A phenylalanine on one helix of the bacterial ribonuclease P protein component sits at the heart of the site studied here, flanked by a leucine and a lysine, with a tyrosine on a nearby strand. This protein, the target, partners a catalytic RNA in processing transfer RNA precursors. The binder is a helical minibinder of 65 residues. All structures and binding effects described here come from computation, and none has been measured.

Target sequence: MKNSITNKDFKKVLFSSKSLHVRDLLFYYDNQQSSSGISFIVSRKCGKAVLRNKFKRRCRSLYQKLYKNHSIKSAIIVKPLEPLDNNYSWNELSRSFELFYSKLSA

Starting binder sequence: YEEEKQANIARMQEIIDENAGLLSAEDIALMQEWVEKAKTADLETVKHFVSVAESFVEYVEIQNQ

Folding the sequences together gives this model.
């Protein structure tokens, strides 16, 4: 199942978004899109391609788990605010997504 | 407050001007519209607009890589 935001919808989400700064991540989100999905602003300055792809893959997994069981369908764009490294743990990323979701649900 | 708000509005315009060769005319028009909205918005809203402008340019740059 594809959960990525299209390029056309990316601009719509970003320019209609609100933002939340959660730990070392910036989330842009819009709850009013007819389609939901997750996309990314992760440039080469954030890290090597392996690290960037690992980050994206992990975020997609967390998005599916957290949004699978909720009535809120949000289109989100995730931007890391710090360079990625090998020590960035799954637990830290998972906590950031849980914090984001809790603020979105409040 | 007013001084900081005007600095952020100027930053939005600076982002547009510095990246005009990268952005489409439609994107520039949209961003200019936000500059006008910023003139009557509160400071938090203007800061969000700056963040969006910066992130959008980064997105366009990534697409060009």

In the starting model, the binder's second helix covers that phenylalanine, target F15, with L30, M31 and W34, while binder D27 pairs with target K11. The third helix supplies most of the remaining interface. Its H48, S51 and S55 meet the target around S17 to S19 and Y28, its V52 and F56 rest against target L14 and F15, and its E58, Y59 and I62 reach target K79, N7, F10 and I41 to S43. The binder's last residue, Q65, touches target R44. Each round makes one mutation in the running best, initially the starting design.

## Round 1: E33->Q

The mutation E33->Q leaves predicted affinity about where it was. Position 33 lies on the binder's second helix, and neither glutamate nor glutamine makes a lasting contact with the target. Removing a negative charge here appears to matter little, and the starting design remains the running best.

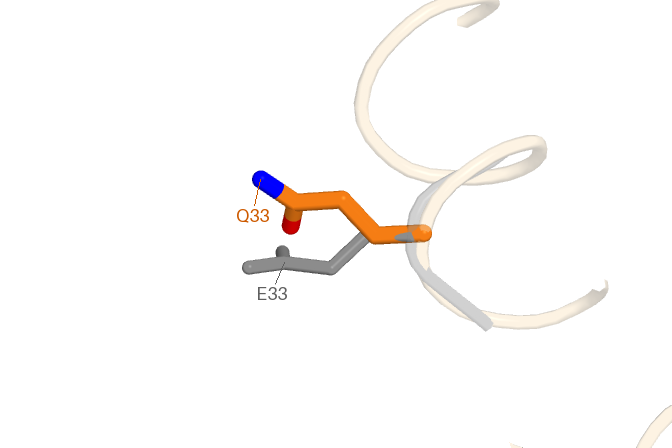
Binder mutation E33->Q, with the old side chain in gray and the new in orange; target residues, blue in these close-ups, are too distant to appear here. Throughout, dashed lines are the polar contacts of just the one model drawn; the text follows the consensus of the predictions, so the two can differ.

## Round 2: E58->N

With E58->N, on the third helix, predicted affinity holds steady. The glutamate lies against target I41 and forms a salt bridge with target K79, whereas the shorter, neutral asparagine only grazes them. The salt bridge therefore seems dispensable, perhaps because ion pairs at a protein surface must compete with water. Glutamate stays.

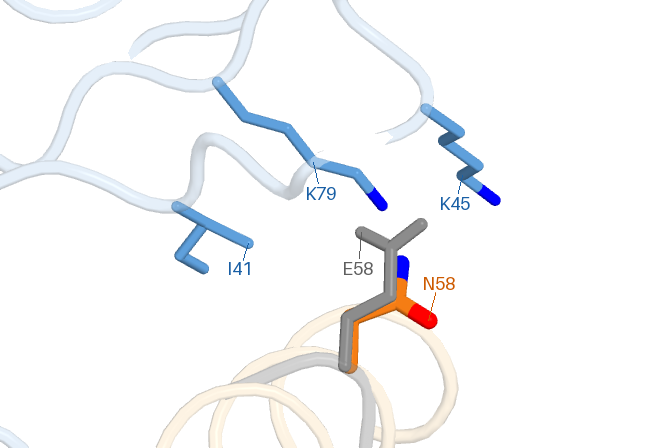
Binder E58->N beside target I41, K45 and K79.

## Round 3: E58->L

E58->L is expected neither to help nor to hurt. Leucine cannot pair with target K79, but it keeps the contact with target I41 and also reaches S43. A nonpolar side chain thus serves about as well as a charged one in the model, and the mutation is not kept.

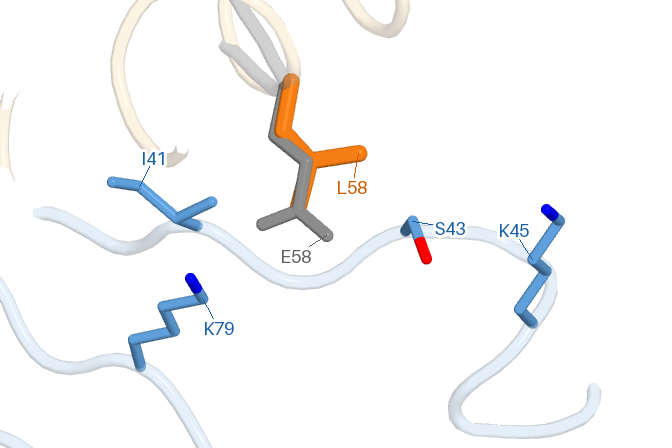
Binder E58->L with target I41, S43, K45 and K79.

## Round 4: D27->E

Lengthening an acid on the second helix, D27->E, makes no real difference to predicted affinity. Both side chains form a salt bridge with target K11. The flexible lysine can presumably accommodate the extra methylene group, and the running best keeps its aspartate.

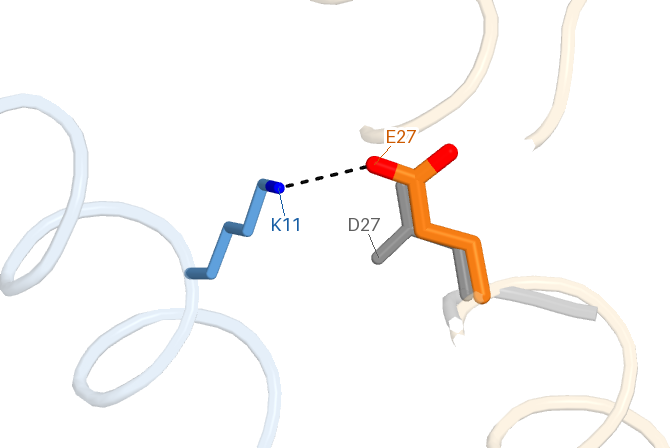
Binder D27->E next to target K11.

## Round 5: I62->E

After I62->E, near the end of the third helix, predicted affinity is essentially unchanged. Isoleucine rests against target I41, V42 and S43. Glutamate retains only the S43 contact and adds a hydrogen bond to the backbone of target R44. The polar gain may offset the lost packing, and isoleucine is retained.

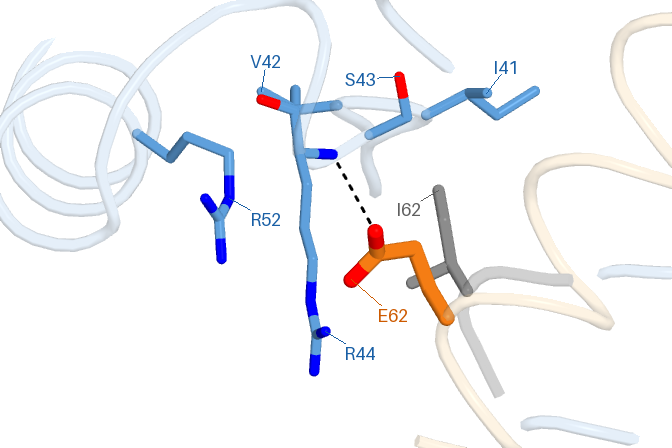
Binder I62->E among target I41, V42, S43, R44 and R52.

## Round 6: D27->S

The mutation D27->S has little effect on predicted affinity. Serine replaces the salt bridge to target K11 with a hydrogen bond, and neighboring binder E26 takes over the charge pairing. That substitution may hide the cost of losing aspartate, so the round does not show that K11 can go without an acidic partner. The running best is unchanged.

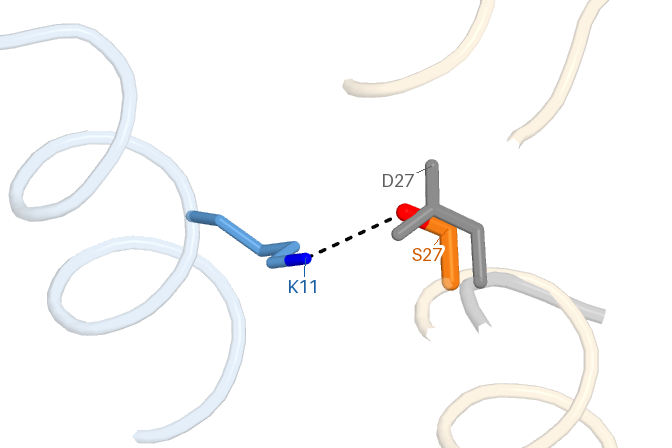
Binder D27->S facing target K11.

## Round 7: K37->I

For K37->I, the expected effect on binding is negligible. Neither the lysine nor the isoleucine at this second-helix position engages the target consistently. The added hydrophobic group finds nothing on the target to cover, and lysine stays.

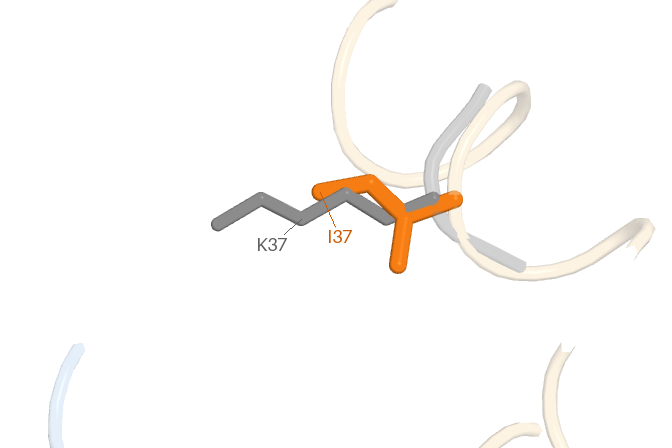
Binder K37->I, with no target residue near enough to be drawn.

## Round 8: V52->I

V52->I keeps predicted affinity at about the same level. Valine, on the third helix, nestles among target L14, F15 and Y28. Isoleucine maintains the L14 and F15 contacts but loses Y28. The patch appears to accept a slightly larger branched aliphatic residue without rewarding it, so valine remains.

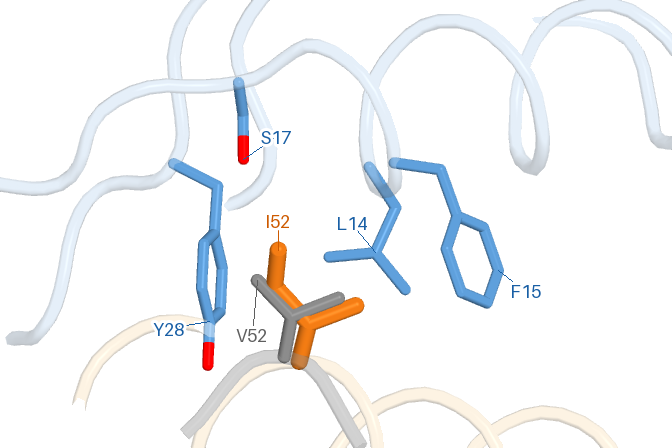
Binder V52->I against target L14, F15, S17 and Y28.

## Round 9: Y59->H

Exchanging rings on the third helix through Y59->H does not appreciably move predicted affinity. Like tyrosine, histidine forms a hydrogen bond with target N7 and leans on target F10. Both offer a flat ring with a polar group, which plausibly makes them interchangeable here. Tyrosine is kept.

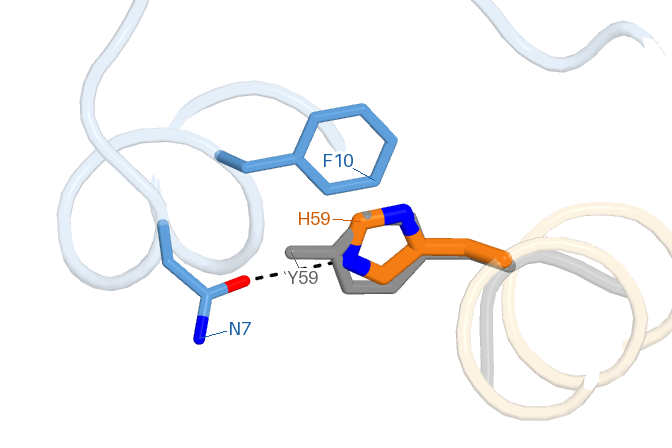
Binder Y59->H with target N7 and F10.

## Round 10: S55->A

The mutation S55->A is expected to be neutral. Serine, in the middle of the third helix, touches target Y28 and forms hydrogen bonds with it and with target K79. Alanine gives up those bonds but sits against target L14 and Y28. A close fit by a small residue may count for as much as the hydroxyl does, and serine stays.

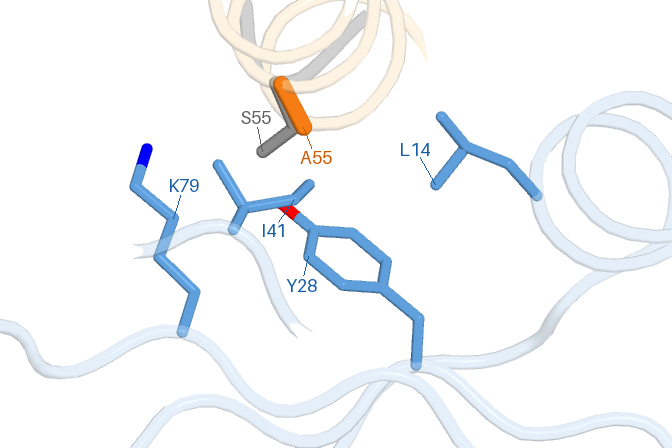
Binder S55->A near target L14, Y28, I41 and K79.

## Round 11: L30->V

Shortening a second-helix side chain with L30->V leaves predicted affinity much the same. Valine still lies against target F15, as leucine does. Either aliphatic residue seems sufficient to cover this part of the ring, and the running best retains leucine.

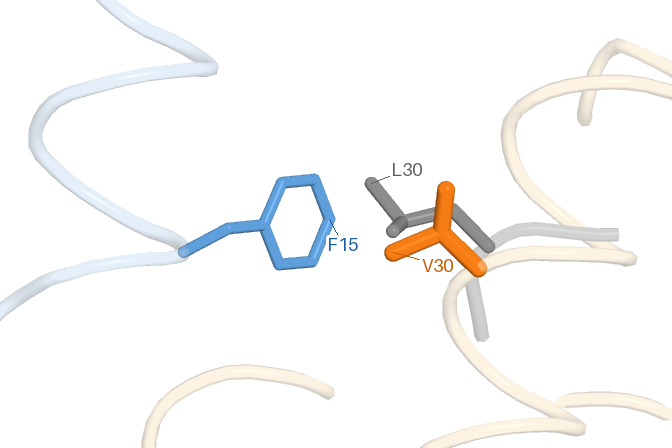
Binder L30->V beside target F15.

## Round 12: E58->Q

With E58->Q, predicted affinity neither rises nor falls appreciably. Glutamine turns the salt bridge with target K79 into a hydrogen bond and loses the contact with target I41. Together with the asparagine and leucine variants, this suggests that position 58 has no strict need for charge. The starting design is still the running best.

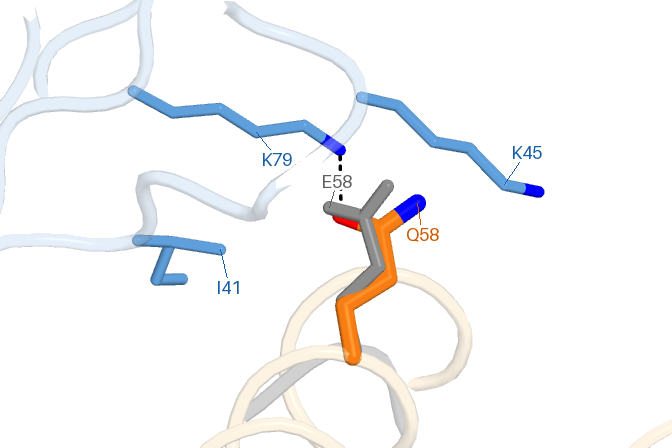
Binder E58->Q with target I41, K45 and K79.

## Round 13: W34->N

The mutation W34->N is expected to help. Tryptophan on the second helix presses against target F15, while the much smaller asparagine scarcely reaches it. Elsewhere, binder H48 gains a packing contact with target S17. One possible reading is that removing the bulky ring lets the third helix settle more closely, since F15 remains covered by other binder residues. This design becomes the running best.

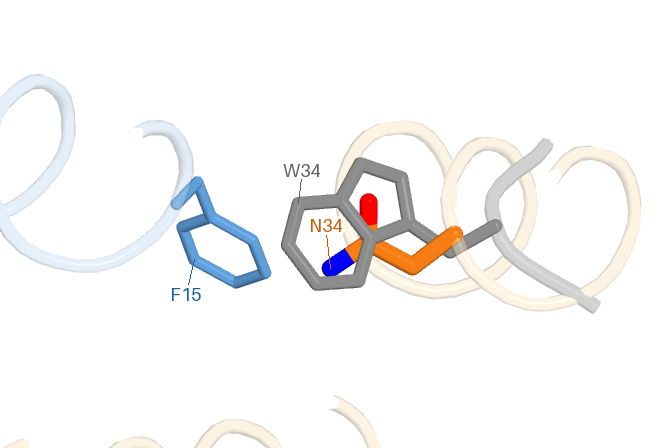
Binder W34->N next to target F15.

## Round 14: H48->Q

When H48->Q is made on the third helix, predicted affinity falls. Histidine forms hydrogen bonds with target S19 and the backbone of S17, and its ring fits against target S17, K18, S19 and Y28. Glutamine only brushes the two serines. Although it can also form hydrogen bonds, its flexible side chain apparently cannot replace a ring that both packs and positions its polar atoms. Histidine stays.

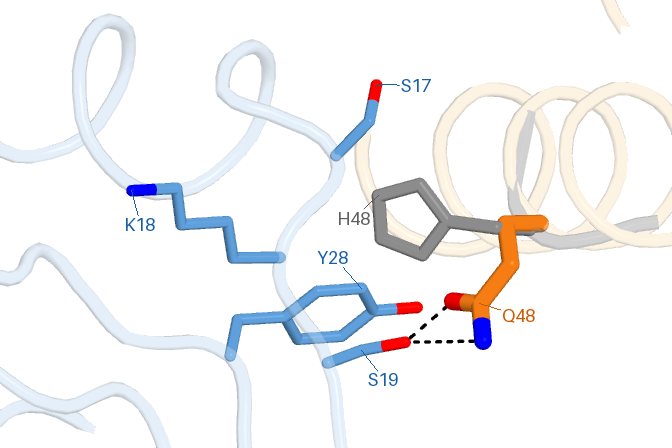
Binder H48->Q among target S17, K18, S19 and Y28.

## Round 15: K37->R

K37->R produces no meaningful change in predicted affinity. Arginine preserves the positive charge and, like lysine, has no persistent target contact. Far away, binder Q65 regains packing and a hydrogen bond with target R44, contacts that are present at the start but not steady in the running best. They bring no evident benefit, and the mutation is dropped.

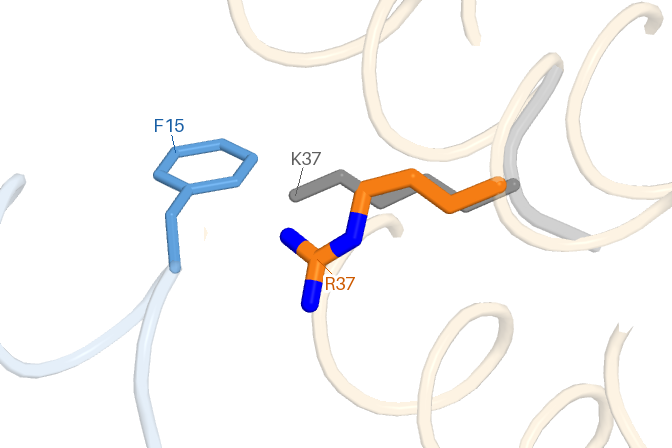
Binder K37->R with target F15.

## Round 16: Y1->N

With Y1->N, in the loop at the binder's amino terminus, predicted affinity rises sharply. Neither residue is in regular contact with the target. Binder Q65 recovers its hydrogen bond to target R44, but that also happens in round 15 without a gain, so the contacts do not explain the result. Asparagine often caps the start of a helix, which makes an effect on the binder's own fold conceivable, though untested. The running best now carries Y1->N and W34->N.

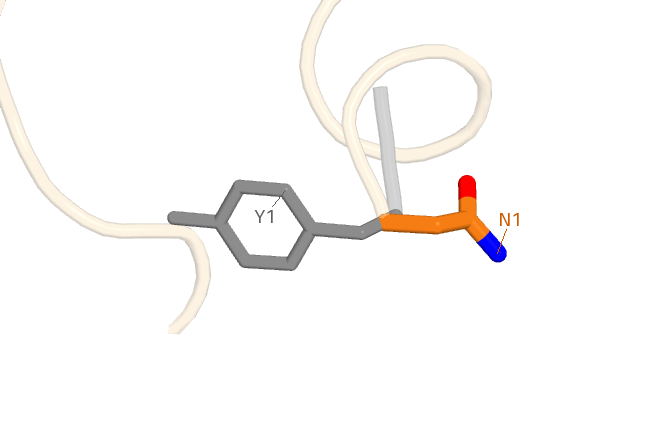
Binder Y1->N, with no target residue close enough to be shown.

## Round 17: V52->Y

The mutation V52->Y is expected to hurt badly. Tyrosine still touches target Y28 but loses valine's contacts with target L14 and F15, and it forms a hydrogen bond to the backbone of target S17. Binder H48 loses its own bond to that backbone, along with its packing against S17 and K18. Given that isoleucine is tolerated, the likely problem is a long aromatic side chain that leaves the hydrophobic patch and displaces the histidine. Valine is retained.

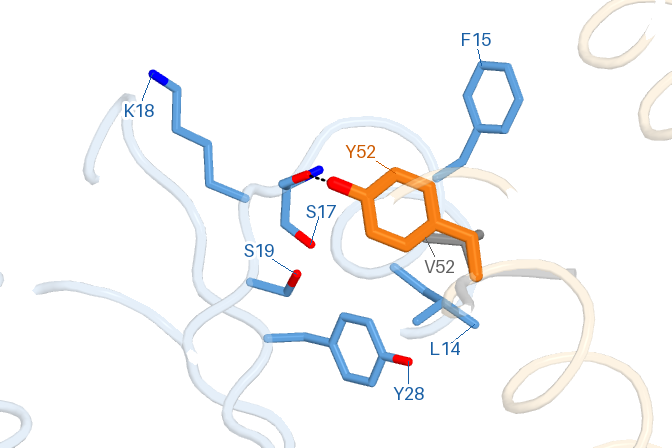
Binder V52->Y with target L14, F15, S17, K18, S19 and Y28.

## Round 18: F56->N

Predicted affinity for F56->N is about equal to that of the running best. Phenylalanine on the third helix spans target K11, L14 and F15. Asparagine keeps the F15 contact and forms a hydrogen bond with K11, while binder Y59 now also rests against that lysine. These gains may compensate for the missing ring, and phenylalanine stays.

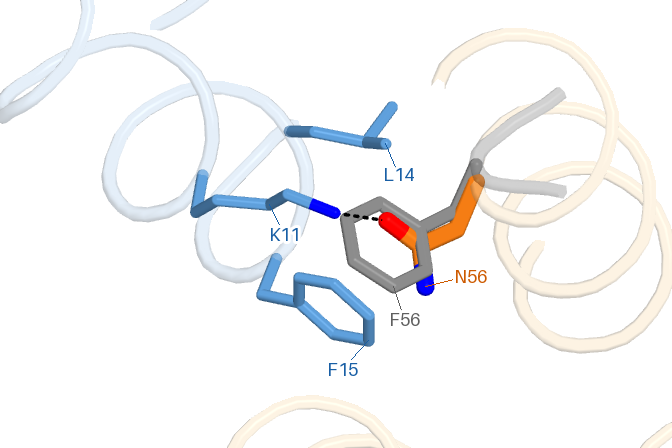
Binder F56->N facing target K11, L14 and F15.

## Round 19: S51->K

S51->K, on the third helix, is expected to leave binding much as it is. Serine forms hydrogen bonds with target Y28 through both its backbone and its side chain. Lysine keeps the backbone bond and extends to target L26, and binder H48 adds a hydrogen bond to target S17. The serine hydroxyl appears replaceable, but the mutation offers no advantage and is not adopted.

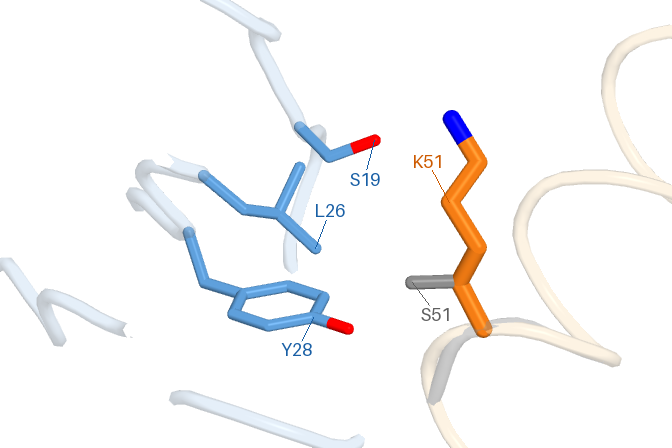
Binder S51->K near target S19, L26 and Y28.

## The resulting design

The best design overall is the one from round 16, which combines Y1->N and W34->N. Its predicted affinity is far above that of the starting design, and its interface is modelled with confidence.

Final binder sequence: NEEEKQANIARMQEIIDENAGLLSAEDIALMQENVEKAKTADLETVKHFVSVAESFVEYVEIQNQ

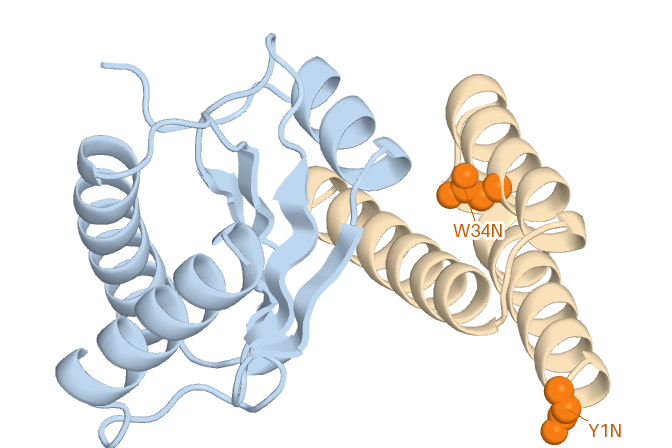
The whole final complex, with the target in pale blue, the binder in pale orange and the side chains at binder positions 1 and 34, which differ from the start, as orange spheres.

## What the target wants from a binder

The predictions point most clearly to binder positions 48 and 52. They favor histidine at 48, fitted against target S17 to S19 and Y28, and a compact branched residue, valine or isoleucine, at 52 over target L14 and F15. Binder L30, M31 and F56 complete the cover of F15, although valine is tolerated at 30 and asparagine at 56, and M31 is untested. Asparagine is favored over tryptophan at 34 and over tyrosine at 1, the latter for reasons the interface does not reveal.

The surrounding positions are more permissive, at least when changed one at a time. The models accept an acid or serine at 27 facing target K11, with binder E26 available as a backup; serine or lysine at 51 and a small residue at 55 beside target Y28; and tyrosine or histidine at 59 for target N7 and F10. Positions 58 and 62 take either polar or aliphatic side chains. The predictions argue against glutamine at 48 and, most strongly, against tyrosine at 52, where the extra bulk appears to cost both the hydrophobic packing and part of the histidine's hold on the target.